# Designing a minibinder against an Actinomycetes acyl carrier protein

Target, acyl carrier protein from Actinomycetes: MQHTVLDPVRTRMDEIAAIAADLFCVTTEEIFAAESFVDDTDADSLLAIELLSRLEKRYGVTIPETSLIRIVNLRETYAVVAESAGW

Starting binder: SNSEEEREYLYEAMEKILPDLIEQFIELAEEDGEEDKAVQRVVDVLENVDDKEELQEELEEIYEDFDEDKFPELYTLLRWMIRILRFLRSQ

Modelled complex:
Amino acid sequence: MQHTVLDPVRTRMDEIAAIAADLFCVTTEEIFAAESFVDDTDADSLLAIELLSRLEKRYGVTIPETSLIRIVNLRETYAVVAESAGW
Amino acid sequence: SNSEEEREYLYEAMEKILPDLIEQFIELAEEDGEEDKAVQRVVDVLENVDDKEELQEELEEIYEDFDEDKFPELYTLLRWMIRILRFLRSQ
Repeated sequence: MQHTVLDPVRTRMDEIAAIAADLFCVTTEEIFAAESFVDDTDADSLLAIELLSRLEKRYGVTIPETSLIRIVNLRETYAVVAESAGW
Repeated sequence: SNSEEEREYLYEAMEKILPDLIEQFIELAEEDGEEDKAVQRVVDVLENVDDKEELQEELEEIYEDFDEDKFPELYTLLRWMIRILRFLRSQ
């Protein structure tokens, strides 16, 4: 047992993955596994906008619109949110 | 430079996304917002205003009082159309 408190990165990754999975109509396992949302799901730029909007609302941040081109997998999506949120 | 190439790619990407959002707003407004004056005012602006500066200004005016709770998807589309217009005009 390495943690007496939940790891914030893991918790936030799980939350983002759940939101993306719901939007893209896939499982969270598929979100974690995707190297490219476009190639590995039916996601497009409109779904990326919906994802970013939900994340802005969830975390109380404003994400630059140019970050849309970075919504390519879970890790990059986390990085986009973290930059705006100060994580 | 790499910075200038990145700006060109970003500009082109945003320019391609904007018409798709406009089309999606109009389509969804036919389903959900037919009798809402603010929704129909956005549709009228999108269909009749070609100039990006005028388009942004008109949309921002409507956006100030747009009901997110009643029309969450249309609100998201409107907000992002405005943000993309601001970006395109800043280039």

All structures and binding changes here are computer predictions, not measurements.

## Helices 1 and 4 against the target

Q: Do the binder mutations I17→E and R83→M improve on the starting design, our first template?

A: No, they are a large predicted step backward, with no reliable pose. In the template, I17 on helix 1 rests against target L68. R83 on helix 4 forms salt bridges with target E56 and E65 and hydrogen-bonds to the target's I63 backbone. Putting charge on a hydrophobic contact and removing it from a polar one could both hurt.

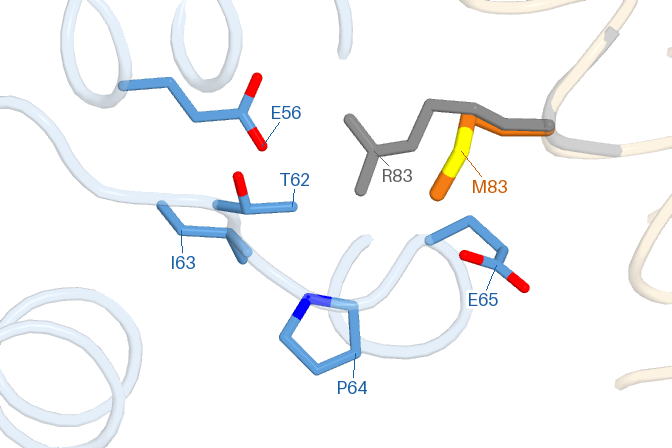
R83→M, overlaid on the template's pose, with the old side chain gray, the new one orange and target residues, including E56, I63 and E65, blue. Only one of the repeated predictions is pictured each time, with dashes for its possible hydrogen bonds; some don't hold up in repeat predictions, and the text doesn't count them.

Q: Would the binder bind better or worse after R79→F?

A: Worse, the model predicts. R79 on helix 4 forms a salt bridge with target E56, which phenylalanine only grazes. An aromatic ring probably offers little beside this acid.

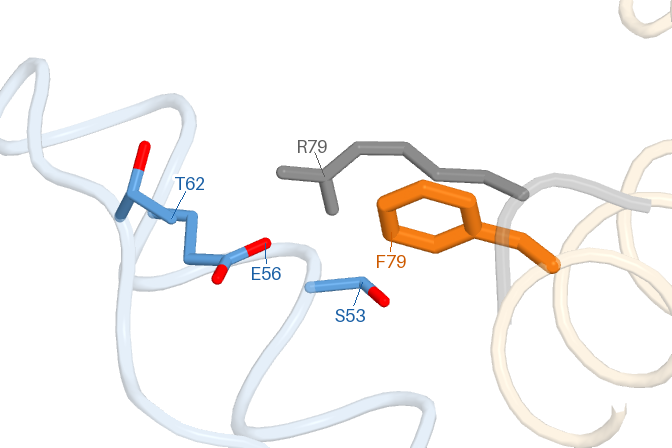
R79→F with target S53, E56 and T62.

Q: A13→M with R83→Q: keep or toss?

A: Toss; predicted binding worsens sharply and the pose is uncertain. A13 on helix 1 only brushes target I69, so methionine may crowd it. Glutamine can hydrogen-bond but lacks the charge for R83's salt bridges.

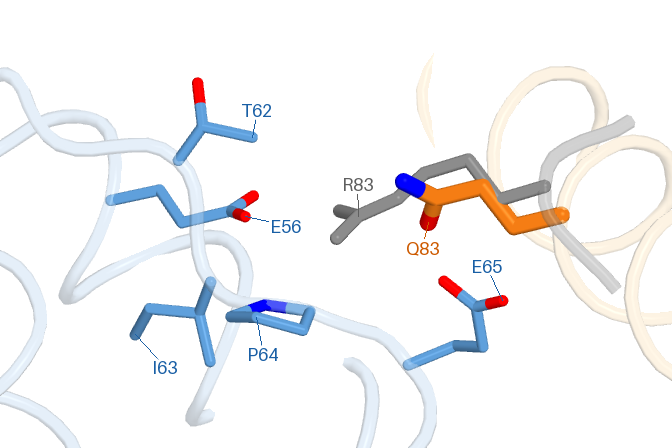
R83→Q with target E56, I63 and E65.

Q: Is L21→K with Q24→R harmful or helpful?

A: Very harmful, apparently, with no dependable pose predicted. On helix 1, L21 lies against target I49, while Q24 hardly reaches target L46. Two positive charges may suit this hydrophobic patch poorly.

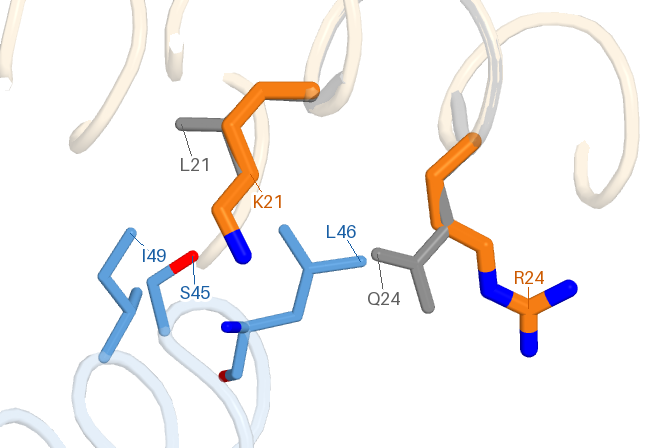
L21→K and Q24→R on the template's pose, with target S45, L46 and I49.

Q: In the model, does R79→P with R83→E tighten or loosen the complex?

A: It loosens it greatly, leaving no convincing pose. Both arginines that pair with target E56 are gone. Proline may also distort helix 4, and glutamate would be expected to repel the target's acids.

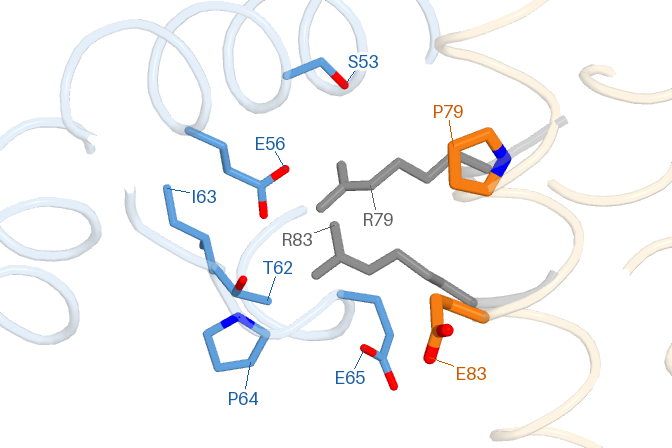
R79→P and R83→E on the template's pose, with target S53, E56 and E65.

Q: How does R83→Y with F87→H alter recognition of the target?

A: Predicted recognition worsens greatly, and the binder cannot be placed reliably. Tyrosine cannot make R83's salt bridges. Histidine is smaller and more polar than F87, which covers target E65 and T66 from the end of helix 4.

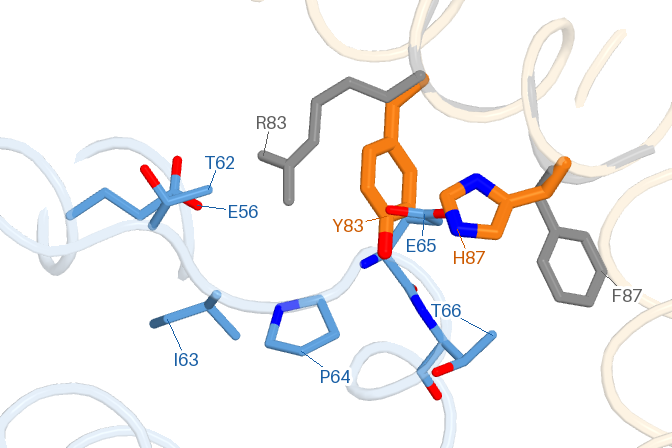
R83→Y and F87→H on the template's pose, with target E56, E65 and T66.

Q: Is the R83→A variant an improvement over the template?

A: No, it is a predicted step backward, again without a trustworthy pose. This mutation isolates R83. Alanine adds no bulk or charge, so losing the arginine's salt bridges and hydrogen bond seems enough to hurt.

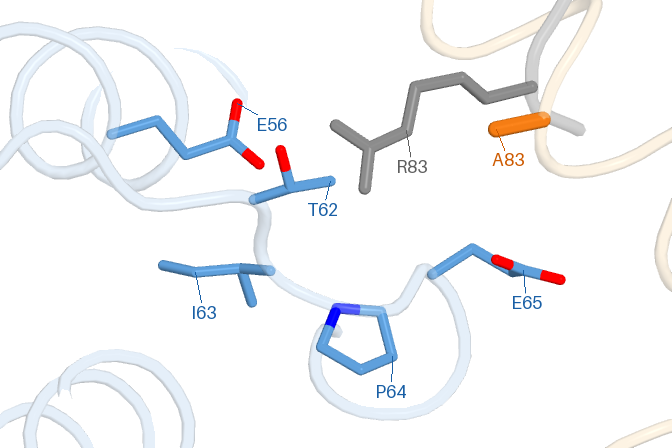
R83→A with target E56, I63 and E65.

## The two ends of helix 4

Q: Would the binder bind better or worse after A29→G and F87→W?

A: Much better, by prediction, and this variant becomes the template. W87 keeps the contact with target T66 but gives up E65, which binder M14 now touches. Position 29, on helix 1, has no consistent target contact before or after. The larger ring may seat the helices better, but neither mutation is tried alone.

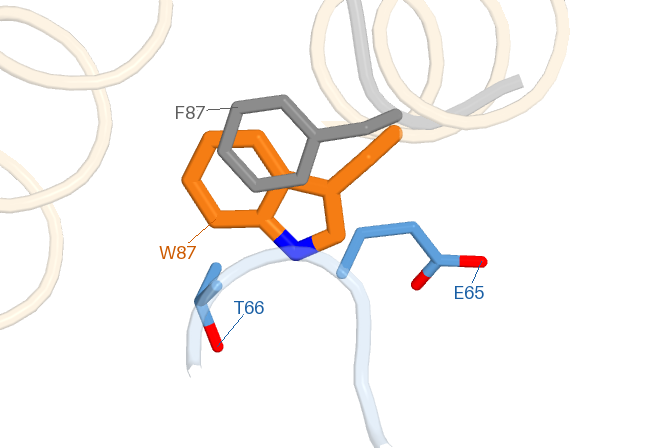
F87→W with target E65 and T66.

Q: E73→R: keep or toss?

A: Keep; predicted binding improves, and the template now carries R73. E73, early in helix 4, sits near the like charge of target E50. Arginine turns that likely repulsion into a salt bridge and lies against target L46 and E50. Binder Q24 also gains a hydrogen bond to target S45.

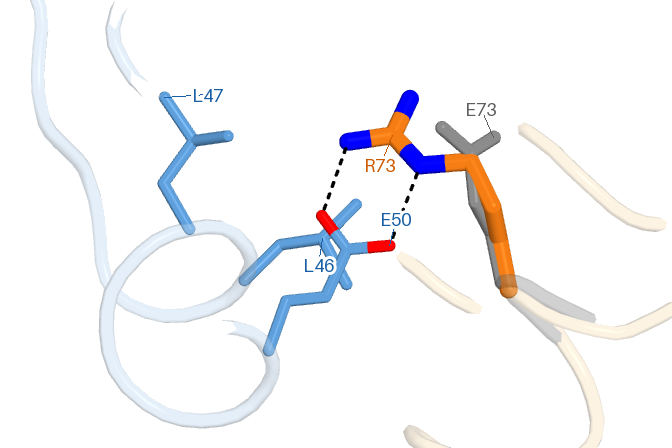
E73→R with target L46, L47 and E50.

## Helix 1 and the rest of the bundle

Q: Is M14→L harmful or helpful?

A: Very harmful, the model suggests. M14 on helix 1 reaches target E65 and T66, whereas the shorter, branched leucine makes no lasting contact. The pose shifts: binder I17, for instance, moves from target L68 to I49. Methionine's flexible reach may help hold the helix in place.

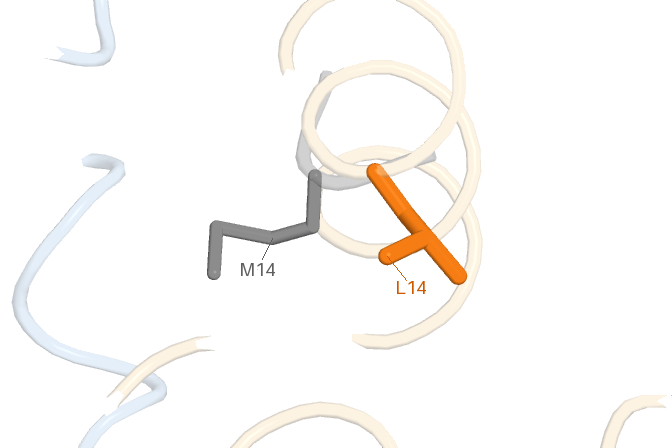
M14→L, with the old binder overlaid on the new pose and no target residue near enough to draw.

Q: In the model, does Y9→M with R73→L tighten or loosen the complex?

A: It loosens it considerably. Helix 1 loses Y9's faint contact with target I69. L73 still touches target E50 but loses the salt bridge and the L46 contact, plausibly the greater cost.

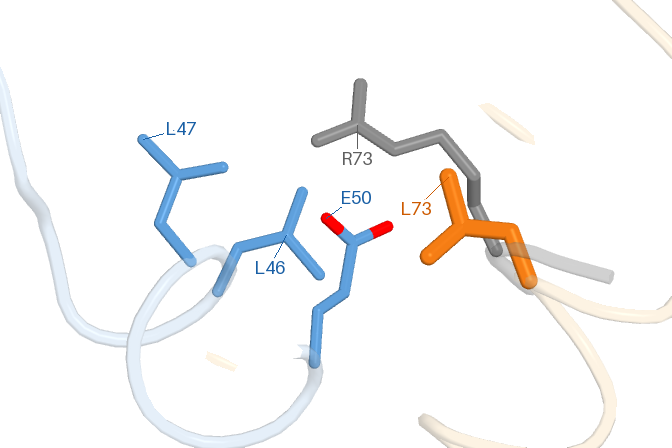
R73→L with target L46, L47 and E50.

Q: How does L10→F with R79→L alter recognition of the target?

A: Predicted recognition is about unchanged, so the template stays. F10 on helix 1 covers target T66 and I69, as leucine does. L79 loses the bridge to target E56, and binder M14 leaves target E65. That bridge may be dispensable here, or F10 may compensate.

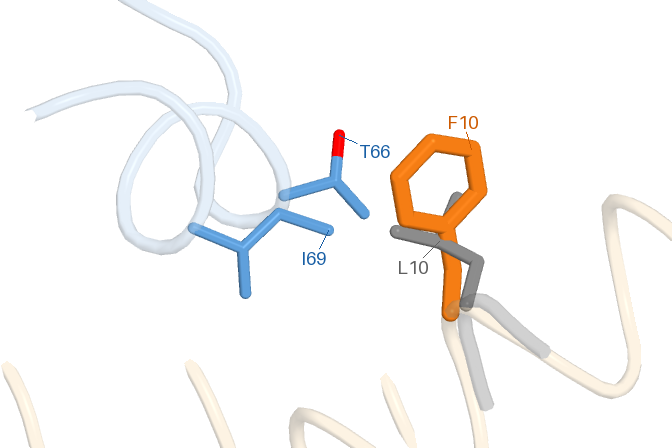
L10→F with target T66 and I69.

Q: Is the Y63→I variant an improvement over the template?

A: No, it is a large predicted step backward. Neither residue at this helix 3 position holds a target contact, so direct contacts do not explain it. Yet binder M14 loses target E65 and T66, and binder I17 loses target L68. The tyrosine may support helix 1 indirectly.

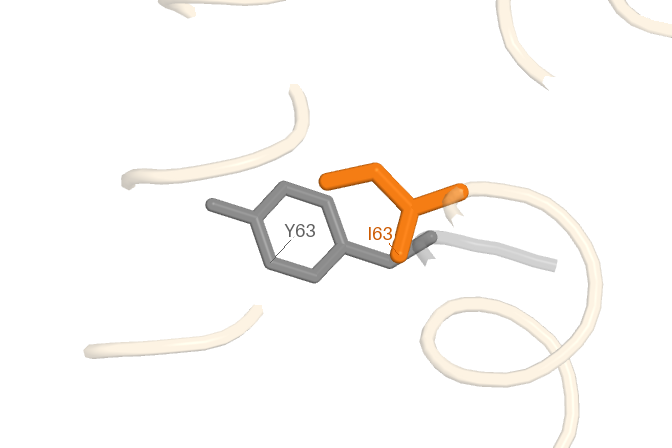
Y63→I, with no target residue near enough to draw.

## Contacts around the target's acidic residues

Q: Would the binder bind better or worse after R73→M and R83→Q?

A: Far worse, by prediction. M73 still lies against target L46 and E50, and Q83 against target E65, but the salt bridges from both positions vanish, along with the backbone hydrogen bond to target I63. Packing apparently cannot replace these polar contacts.

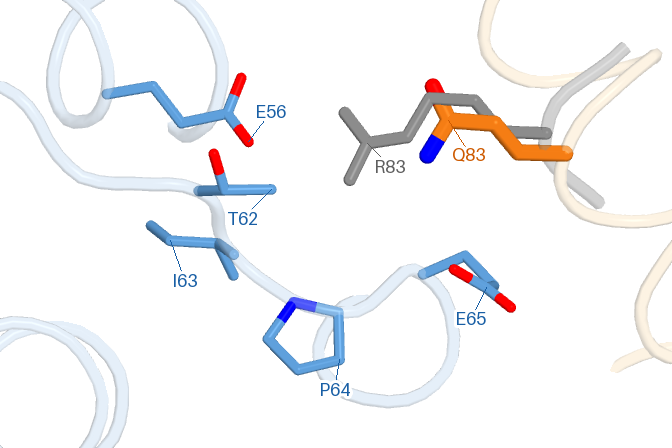
R83→Q with target E56, I63 and E65.

Q: R83→H: keep or toss?

A: Toss; predicted binding falls steeply, with no reliable pose. Histidine is shorter than arginine and usually uncharged, so it probably cannot link target E56, E65 and the I63 backbone.

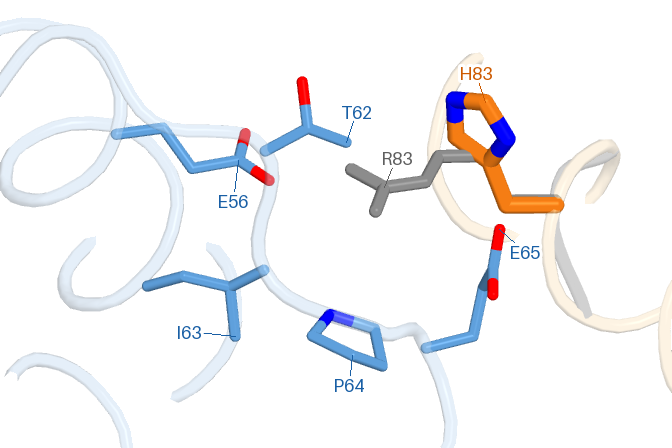
R83→H on the template's pose, with target E56, I63 and E65.

Q: Is M14→L with L55→M harmful or helpful?

A: Strongly harmful in the model. L14 again loses target E65 and T66, and helix 1 also loses contacts with target L68 and S45. Position 55, on helix 3, has no stable target contact either way. M14→L alone does similar damage, making it the likely cause.

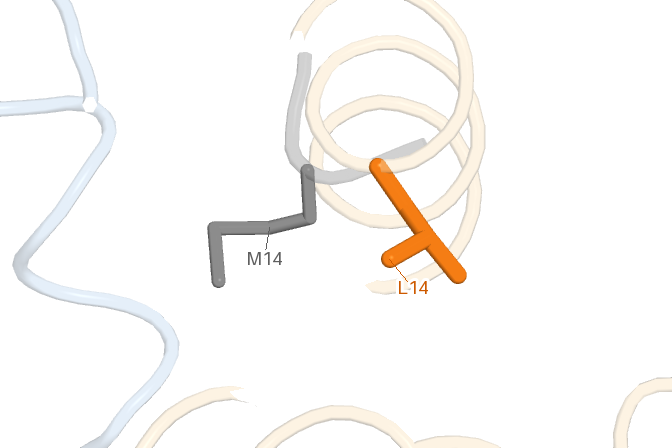
M14→L, with the old binder overlaid on the new pose and no target residue near enough to draw.

Q: In the model, does R73→Y with T76→S tighten or loosen the complex?

A: It loosens it. Y73 touches target E50 but loses the salt bridge and target L46. On the same helix, S76 trades threonine's packing against target I49 and E50 for a hydrogen bond to target S53. That bond seems not to repay the losses, which include binder M14's contacts.

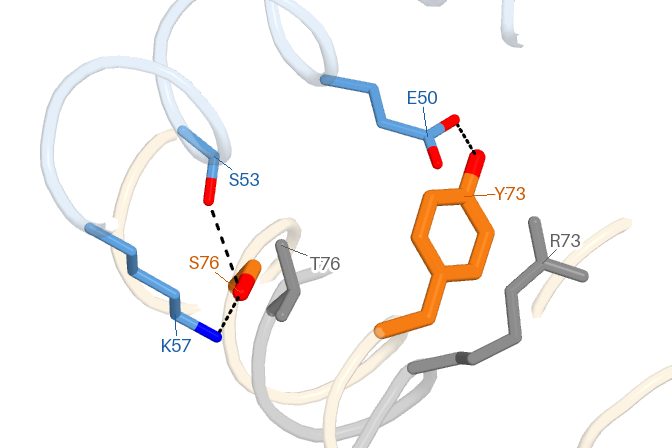
R73→Y and T76→S, with the old binder overlaid on the new pose, beside target E50, S53 and K57.

Q: How does Q24→K alter recognition of the target?

A: Predicted recognition stays about the same, so Q24 remains. Lysine exchanges the hydrogen bond to target S45 for a salt bridge with target D44 and contact with target L46, apparently an even trade.

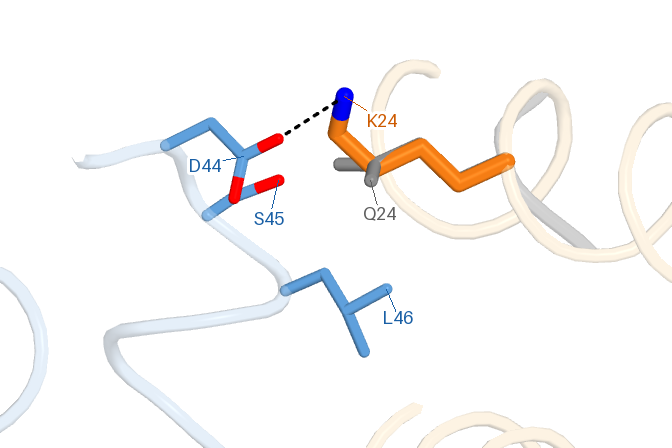
Q24→K with target D44, S45 and L46.

## The whole interface

The best design carries A29→G, E73→R and F87→W. It is predicted to bind far better than the start, with a confidently modelled interface.

Final binder: SNSEEEREYLYEAMEKILPDLIEQFIELGEEDGEEDKAVQRVVDVLENVDDKEELQEELEEIYEDFDEDKFPRLYTLLRWMIRILRWLRSQ

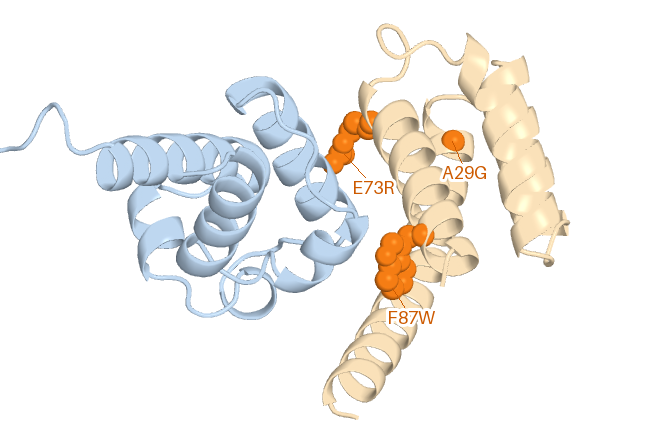
The final complex, with the target pale blue, the binder pale orange and side chains that differ from the start as orange spheres.

The predictions favor arginines facing the target's acids: binder R83 against target E56 and E65, and binder R73 against target E50. Every variant replacing either arginine fares worse. Binder R79 seems more negotiable, and position 24 accepts glutamine or lysine.

They also favor large nonpolar side chains. On helix 1, L10, M14 and I17 cover target E65, T66, L68 and I69, with phenylalanine apparently tolerated at 10. On helix 4, T76, L77 and W80 gather around target I49, though the latter two are never varied. Binder W87 rests on target T66, and its gain comes paired with G29.

The predictions argue against an acid facing target E50, leucine at binder position 14 and isoleucine in place of binder Y63. Charges at binder positions 17 and 21 also look unfavorable, although they are tried only alongside other mutations.